What a nanobody needs to hold on to a DUF3887 domain-containing protein, one change at a time

The target is a DUF3887 domain-containing protein from Uliginosibacterium.

Target sequence: MRKWIALLALACLLGACTPPVNPDEAEHAVPAFHLAMIEGDFAGIYQRAAPALREAQAQAEFVAGLQKIRARLGEVRGAERMTTTVDGRRATLTYITAYANGAAREEFVIVQEEGQAPQLLRYRLLEPQIP

Starting nanobody, with residues counted straight along the chain shown: QVQLQESGGGLVQAGGSLRLSCAASGSNVSNRLAGWYRQAPGKQREFVAISFEEGKLYAGSVKGRFTISRDNAKNTVYLQMNSLEPEDTAVYYCNVRYRMKNYWGQGTQVTVSA

The two are predicted to dock like this:
């Protein structure tokens, strides 16, 4: 076996093989999220989300939050990605999304473990919050 | 309270141009999402153009013909509509997002005759 292969195998054992998330793959999670919002498949969004999201928030609470957003803003009509920031296995994506009832800024944090599809870790509407 | 006043609508022949204005009060729109939606008779309301700090988003049906802009000193958002088609006939509404809510004007009618 060549020295290169042995060195790569050792680096993998030490965790150095973990590549950063591919922003193009993480980006596909957002159209999937928007389609599920249009279809009303909020439970599906939760079930496919990262374990950390599901551990932090009960499904009923998560679904109710998305239902409220869908009721207020309506269906997605268009979207534009503004920024993508990669930090290890996480990608943070910000969007301007035109909904039927108005536009909003959205933030998606996507995590992708090796050999898995990208998973939603956090979703929120961006704007100054009123205390 | 955000208040929005649209103006500039009217009747125009196909191929013509109009400029819509949306004057805002009660909020500074310079850093906010602000834009235009329209609703034709018997159709669902659709977005037309959205202006934001980093850029602009247009519906595919108006891209290249319509231009959104703003004058932050006047707290006003504009929609320049060129090469108008009868299918652009609609009530045009200004929309501003402020403190997690979308505010609307009362609308201005645009009618494009063949």
């Amino acid at each position: 076996m060549r020295k290169w292969i042995a060195l790569l195998a050792l680096a993998c054992l030490l965790g150095a093989c973990t590549p950063p998330v591919n922003p193009d793959e993480a980006e596909h999670a957002v159209p999937a999220f928007h389609l599920a919002m249009i279809e009303g498949d909020f439970a599906g969004i939760y079930q496919r989300a990262a374990p950390a999201l599901r551990e932090a928030q009960a499904q009923a609470e998560f679904v109710a939050g998305l239902q409220k957003i869908r009721a207020r803003l309506g269906e997605v009509r268009g979207a534009e990605r503004m920024t993508t920031t990669v930090d290890g296995r996480r990608a943070t994506l910000t969007y301007i999304t035109a909904y039927a009832n108005g536009a909003a800024r959205e933030e998606f944090v996507i995590v992708q473990e090796e050999g898995q599809a990208p998973q939603l870790l956090r979703y929120r509407l961006l704007e100054p919050q009123i205390p | 309270q955000v208040q929005l006043q649209e103006s500039g609508g009217g009747l125009v022949q196909a191929g013509g141009s109009l400029r819509l204005s949306c004057a805002a009060s009660g909020s500074n729109v310079s850093n906010r999402l602000a834009g235009w939606y329209r609703q034709a008779p018997g159709k669902q309301r659709e977005f037309v153009a959205i202006s934001f700090e980093e850029g602009k988003l247009y519906a595919g049906s108006v891209k290249g013909r319509f231009t959104i802009s703003r004058d932050n000193a006047k707290n006003t958002v504009y929609l320049q509509m060129n090469s108008l088609e009868p299918e652009d006939t609609a009530v045009y509404y200004c929309n501003v997002r402020y403190r997690m809510k979308n505010y609307w004007g009362q609308g201005t009618q645009v009618t494009v005759s063949a």

Everything below, structures and binding changes alike, is what a computational model predicts; none of it has been observed in an experiment.

The first mutant is L33Q. Leu33 sits in CDR1 of the binder and packs against the target's Ile96, Ala103, Ala104 and Arg105. With L33Q in place, the target is predicted to be engaged far worse than by the running best, which at this point is the starting design. The model no longer settles on a way for the two proteins to sit together, so there are no new contacts to read. A likely reason is that glutamine puts a polar side chain where a greasy one met isoleucine and alanines. Leu33 stays.

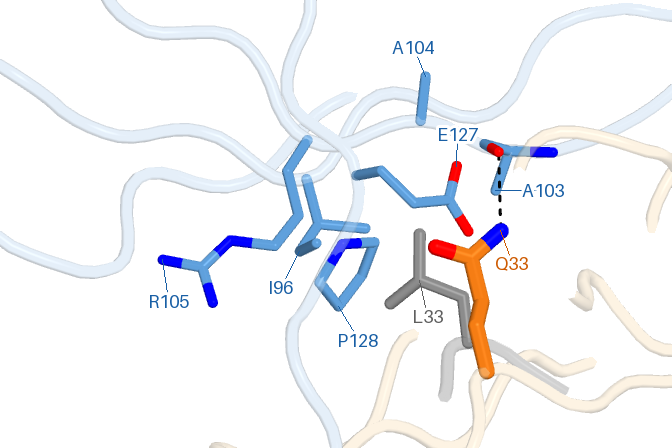
Close-up of L33Q with the target's Ile96, Ala103, Ala104, Arg105, Glu127 and Pro128; the old side chain is gray, the new one orange and the target's residues blue. In every panel, a dashed line is a polar contact in that particular model; some don't hold up in repeat predictions, and the text doesn't count them.

The next mutant combines R32L, L57R and N102R, again on the starting design. Arg32 in CDR1 forms a salt bridge with the target's Glu127. Leu57 in CDR2 packs on the target's Ala79. Asn102 in CDR3 packs on Gly102 of the target, and its side chain hydrogen-bonds to the backbone of the target's Ala103. As far as binding the target goes, the trio is predicted to be strongly detrimental. Again no dependable arrangement emerges. The set removes one charge pairing and brings two new positive charges to the interface, but nothing here says which change does the damage.

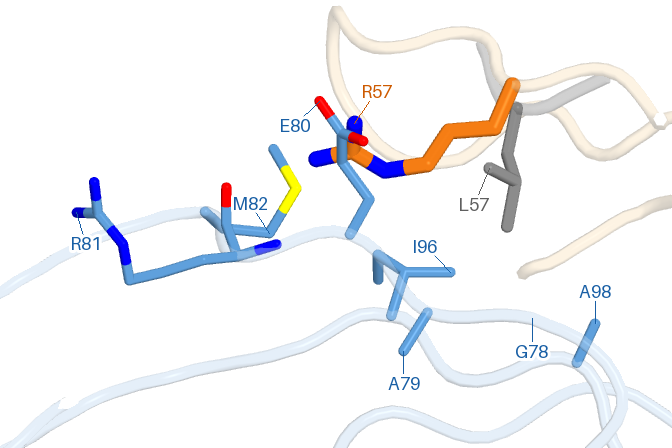
Close-up of L57R, laid onto the earlier design's pose, with the target's Gly78, Ala79, Glu80, Arg81, Met82, Ile96 and Ala98.

Now take L57R alone on the starting design, which is still the running best. The residue replaced is the same Leu57 that lies against the target's Ala79. Should L57R be made, recognition of the target is predicted to deteriorate badly. The docking is lost here too, so this one change is enough to spoil the prediction by itself. Probably a long, charged side chain is a poor exchange for leucine beside a small, nonpolar alanine.

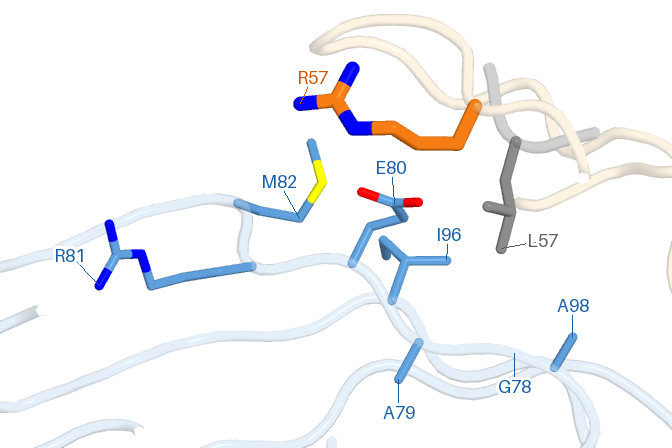
Close-up of L57R with the target's Gly78, Ala79, Glu80, Arg81, Met82, Ile96 and Ala98.

Another triple mutant on the starting design carries L33A, L57W and R97H. Leu33 and Leu57 have the contacts already described, and Arg97 in CDR3 packs on the target's Ala104. Scoring the three together suggests much poorer predicted binding to the target. The model finds no reliable placement for this version either. Alanine is smaller than leucine and tryptophan is much larger, so a mismatch in size is plausible, but the three changes can't be separated. The starting design remains the running best.

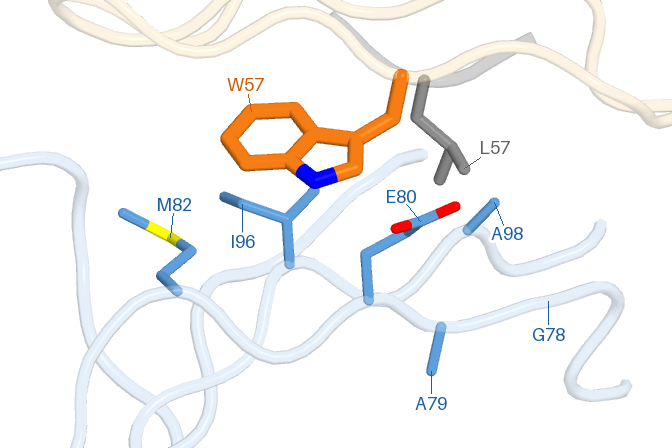
Close-up of L57W with the target's Gly78, Ala79, Glu80, Met82, Ile96 and Ala98.

Next come F52S, R97S and N102R together. Phe52 in CDR2 packs on the target's Met82 and Ile96, Arg97 on its Ala104, and Asn102 has the Gly102 and Ala103 contacts given above. If you make these changes in this binder, predicted binding to the target goes down, plainly though not as drastically as in the mutants so far. Ser52 keeps only Ile96. Ser97 hydrogen-bonds to the backbone of the target's Ala103 and packs on Glu127. Arg102 reaches the target's Arg72, Leu73 and Asn101, and hydrogen-bonds to the backbone of Arg72 and Asn101. One likely cost is that Arg102 places a positive charge close to another one, the target's Arg72. Which change matters most is unknown, and none is kept.

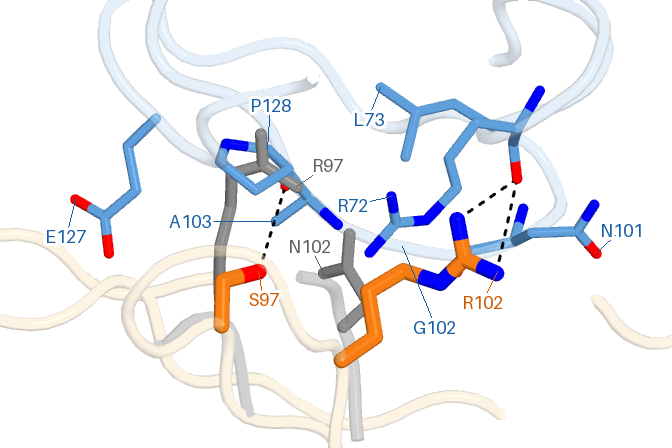
Close-up of N102R and R97S with the target's Arg72, Leu73, Asn101, Gly102, Ala103, Glu127 and Pro128.

N95T is a single change on the starting design. Asn95, in CDR3, only grazes the target's Asn101, Gly102 and Ala103. With N95T in place, the target is predicted to be engaged about as well as by the running best. Thr95 has no lasting contact, and the binder's Tyr37 loses its hydrogen bond to the backbone of the target's Ala103. Since Asn95 contributed little to begin with, there was probably little to lose. The change isn't carried forward.

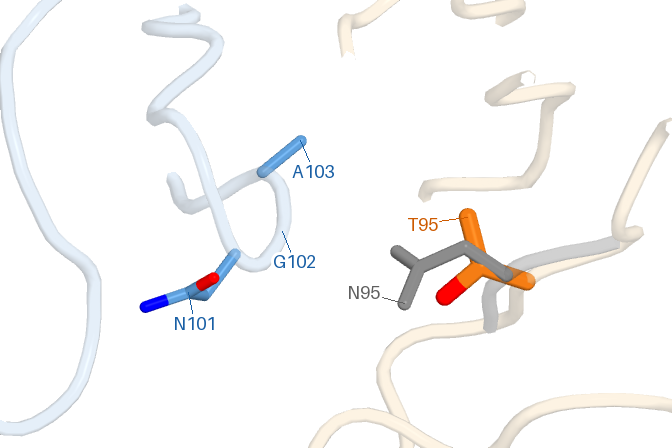
Close-up of N95T with the target's Asn101, Gly102 and Ala103.

The next mutant joins R32F, E53R and E54P. Arg32 pairs with the target's Glu127. Glu53, in CDR2, barely meets the target's Arg105, while its neighbor Glu54 packs on Met82 and forms a salt bridge with Arg105. As far as binding the target goes, the trio is predicted to be about neutral. The binder now sits differently, though. Phe32 packs on the target's Asp24, Arg53 packs on His28 and bonds to it through its own backbone, and Pro54 has no steady contact. With the pose changed, this says little about what each residue does at the original site. The running best is still the starting design.

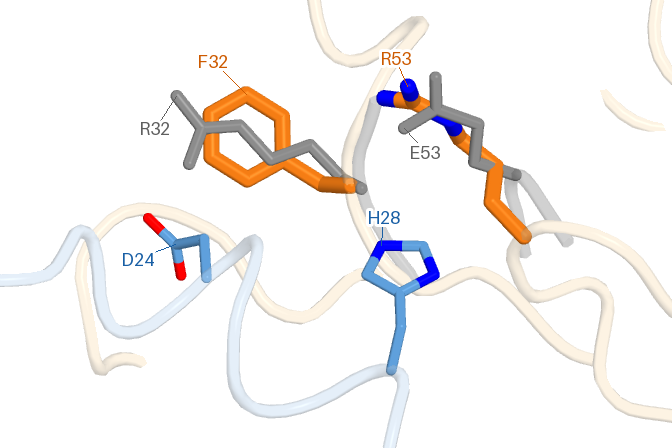
Close-up of R32F and E53R with the target's Asp24 and His28, the old binder laid onto the new pose.

M100N changes one CDR3 residue of the starting design. Met100 packs on the target's Leu125 and Glu127. Should M100N be made, recognition of the target is predicted to improve. Asn100 gives up Leu125 but hydrogen-bonds to Glu127 through both its side chain and its backbone, and packs on it as well. Elsewhere, Phe52 gains contact with the target's Arg105 and Leu57 with its Ile96, while Tyr37 no longer packs on Ala100. A polar side chain probably suits the charged Glu127 better than methionine does. M100N is carried forward, and the design holding it is the new running best.

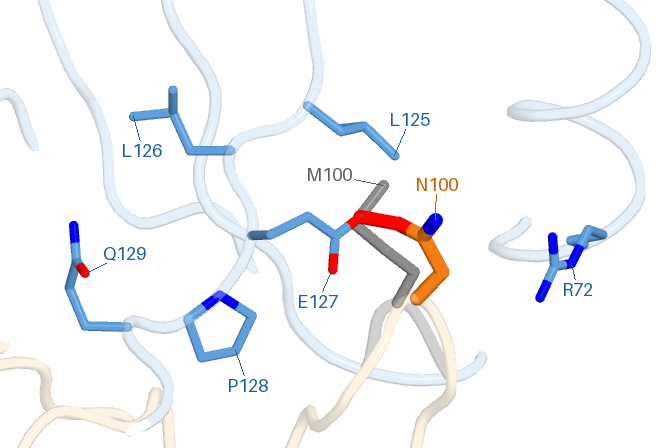
Close-up of M100N with the target's Arg72, Leu125, Leu126, Glu127, Pro128 and Gln129.

On top of M100N comes N102D. Asn102 still packs on the target's Gly102 and hydrogen-bonds to the backbone of Ala103. Scoring N102D suggests much poorer predicted binding to the target. Asp102 merely brushes the target's Asn101, Gly102 and Ala103. The binder's Arg97 leaves Ala104 and ends up near the like-charged Arg72, and Trp104 loses both Asn101 and Gly102. Leu57 does gain Ala98. The likely problem is a charge where a neutral amide fitted. Asn102 stays.

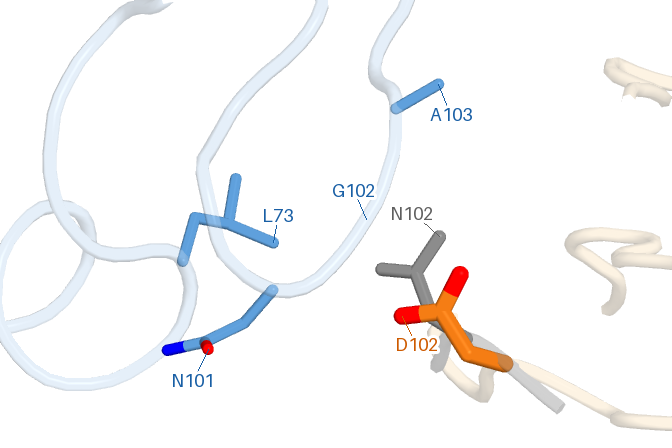
Close-up of N102D with the target's Leu73, Asn101, Gly102 and Ala103.

I50K, R99F and N100R are then made together on the M100N design. Ile50 in CDR2 packs on the target's Ala98 and Ala103, Arg99 in CDR3 hardly meets Glu127, and Asn100 has the Glu127 contacts just described. If you make these changes in this binder, predicted binding to the target goes down sharply. No trustworthy pose comes out. Lysine brings a charge to a spot beside two alanines, which may well hurt, but the trio doesn't isolate it. The running best is unchanged.

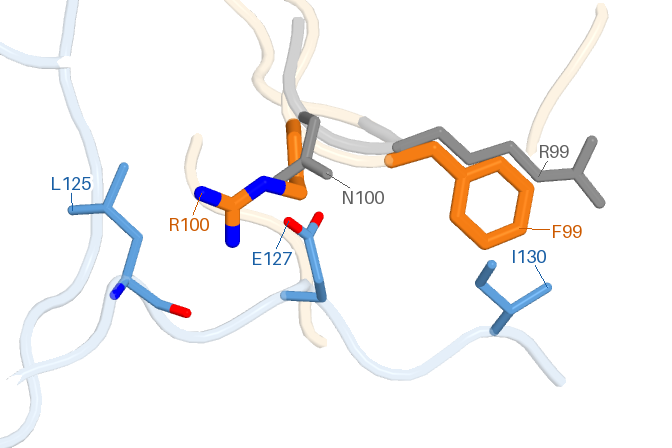
Close-up of N100R and R99F, laid onto the earlier design's pose, with the target's Leu125, Glu127 and Ile130.

F52A is a single change on the same design. Phe52 now packs on the target's Ile96 and Arg105. With F52A in place, the target is predicted to be engaged better than by the running best. Ala52 keeps Ile96 alone. Around it, Glu54 packs on the target's Met82 and Arg105, and Asn31 hydrogen-bonds to Arg105 through its backbone. Tyr37 loses its bond to the backbone of Ala103, and Leu57 its contact with Glu80. Perhaps the smaller side chain leaves its neighbors more room. F52A joins M100N in the new running best.

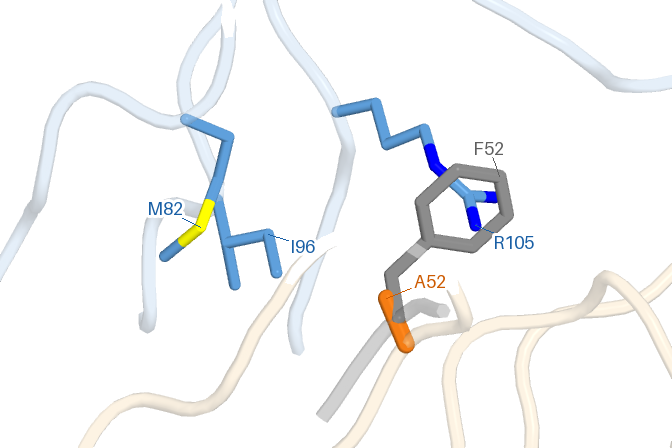
Close-up of F52A with the target's Met82, Ile96 and Arg105.

N102D comes up again, this time with F52A and M100N both present. Asn102 has the same two contacts, with the target's Gly102 and the backbone of Ala103. As far as binding the target goes, N102D is again predicted to be strongly detrimental. Asp102 only skims the target's Leu73, Asn101, Gly102 and Ala103. Arg32 loses Ile130, Arg97 loses Ala104 and Trp104 loses Gly102. The same inference holds in this second background: a negative charge seems a poor replacement for the amide.

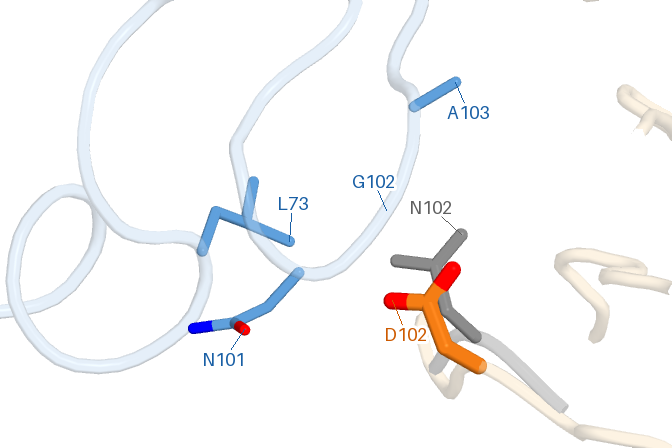
Close-up of N102D, made in the design carrying M100N and F52A, with the target's Leu73, Asn101, Gly102 and Ala103.

The next mutant brings R32F, R99D and N100G to that same design. Arg32 now packs on the target's Ile130, Arg99 barely meets Glu127, and Asn100 packs on Glu127. Should these changes be made, recognition of the target is predicted to improve. Phe32 packs on both Pro128 and Ile130, Asp99 packs on Ile130, and Gly100 has only a faint contact with Glu127. An aromatic ring is a natural partner for proline and isoleucine, which may explain part of the gain, but the three share the credit. All three are carried forward, so the running best now has Phe32, Ala52, Asp99 and Gly100.

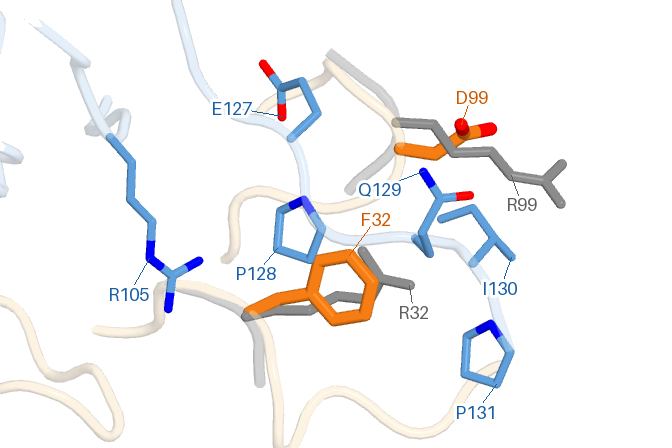
Close-up of R32F and R99D with the target's Arg105, Glu127, Pro128, Gln129, Ile130 and Pro131.

I50W is tried alone on this design. Ile50 packs on the target's Ile96 and Ala103. Scoring I50W suggests much poorer predicted binding to the target. The model can't place the binder with any confidence. Tryptophan is nonpolar too, so the likelier trouble is its bulk. Ile50 stays.

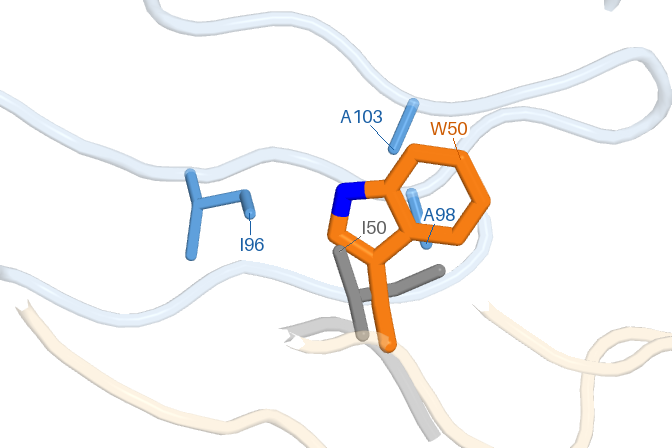
Close-up of I50W with the target's Ile96, Ala98 and Ala103.

E54Q, L57F and Y98L go in together. Glu54 packs on the target's Met82 and Arg105 and forms a salt bridge with Arg105, Leu57 packs on Ala79 and Ile96, and Tyr98 in CDR3 packs on Ile130. If you make these changes in this binder, predicted binding to the target goes down steeply. Phe57 actually touches more, adding Gly78 and Glu80. But Gln54 reaches only Thr83, Leu98 scarcely meets Ile130, Phe32 loses Ile130, and Asn102 loses its bond to Ala103. Losing the charge pairing with Arg105 is a plausible part of the cost, though not an isolated one. None of the three is kept.

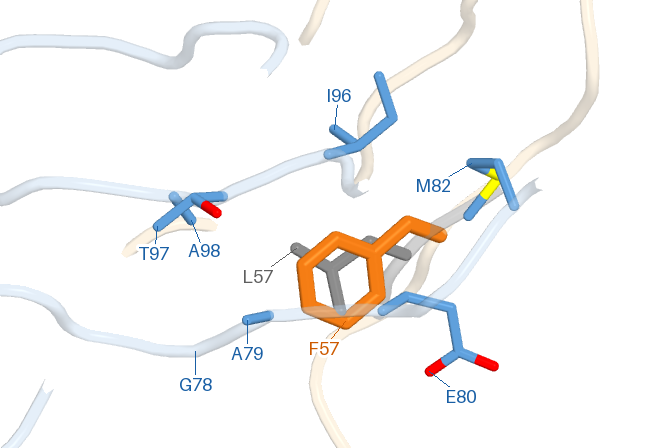
Close-up of L57F with the target's Gly78, Ala79, Glu80, Met82, Ile96, Thr97 and Ala98.

D99Y is a single change on the running best, where Asp99 packs on the target's Ile130. With D99Y in place, the target is predicted to be engaged far worse than by the running best. Tyr99 packs on Glu127 and Pro128, and Arg97 gains contacts with Leu73, Gly102 and the backbone of Ala103. Meanwhile Phe32 loses both Pro128 and Ile130, and Asn31 loses its bond to Arg105. The bulky tyrosine may be crowding Phe32 out. Asp99 stays.

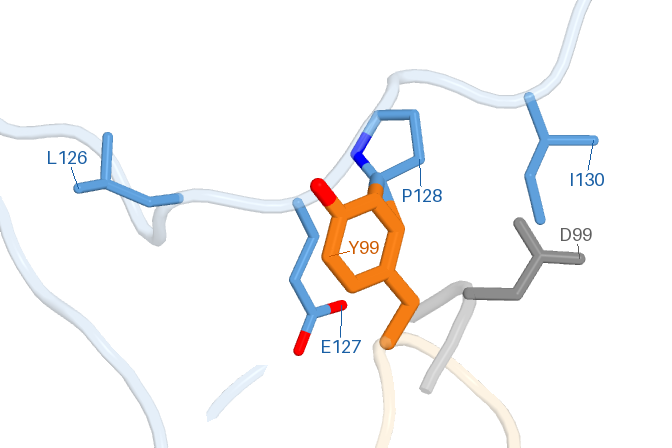
Close-up of D99Y with the target's Leu126, Glu127, Pro128 and Ile130.

L33F, K56R and R97L are made together on the same design. Leu33 packs on the target's Ile96, Ala103, Ala104 and Arg105. Lys56, in CDR2, only grazes Glu80, Met82 and Ile96. Arg97 packs on Ala104 and forms a salt bridge with Glu127. As far as binding the target goes, the trio is predicted to be strongly detrimental. Phe33 keeps Ile96 and Arg105 but loses both alanines, Arg56 barely reaches Glu80, and Leu97 packs on Ala103 and Ala104. Phe32 again loses Pro128 and Ile130. Leu97 can't form a salt bridge with Glu127, which probably costs something, but the changes aren't separated.

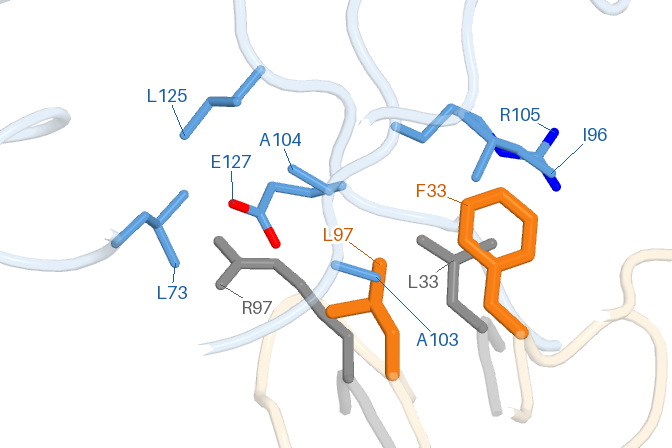
Close-up of L33F and R97L with the target's Leu73, Ile96, Ala103, Ala104, Arg105, Leu125 and Glu127.

That leaves the design with R32F, F52A, R99D and M100G relative to the start as the overall best, predicted to bind far better than the starting nanobody.

Best design: QVQLQESGGGLVQAGGSLRLSCAASGSNVSNFLAGWYRQAPGKQREFVAISAEEGKLYAGSVKGRFTISRDNAKNTVYLQMNSLEPEDTAVYYCNVRYDGKNYWGQGTQVTVSA

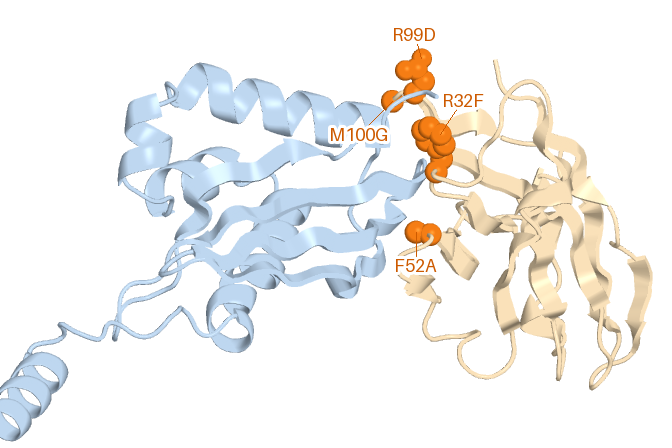
The whole final complex, with the target in pale blue, the binder in pale orange and the side chains that differ from the start as orange spheres.

So what does this target want from a binder? The predictions favor a snug, nonpolar center. Leu33, Ile50 and Leu57 of the binder lie against the target's Ile96 and its alanines at 79, 103 and 104. L33Q, L57R and I50W each fail alone, so keep these side chains greasy and medium-sized, and avoid charge, added polarity or great bulk. Position 52, next door, is predicted to do better with alanine than with phenylalanine.

Asn102 looks like the most exacting polar position. Aspartate fails there in two backgrounds, and arginine appears only in losing combinations, so keep the neutral amide. Keeping Glu54 opposite the target's Arg105 and Arg97 opposite its Glu127 also looks sensible, but their replacements were never tested alone.

Near the target's Pro128 and Ile130, the predictions favor Phe32 with a small Asp99, and tyrosine at 99 is to be avoided. At position 100, asparagine is predicted to beat methionine, and glycine is accepted as part of a winning trio. Position 95 seems tolerant, at least of threonine. Finally, Tyr37, Phe47 and Trp104 in the framework keep contacts in the best design and were never varied, so the cautious choice is to leave them alone.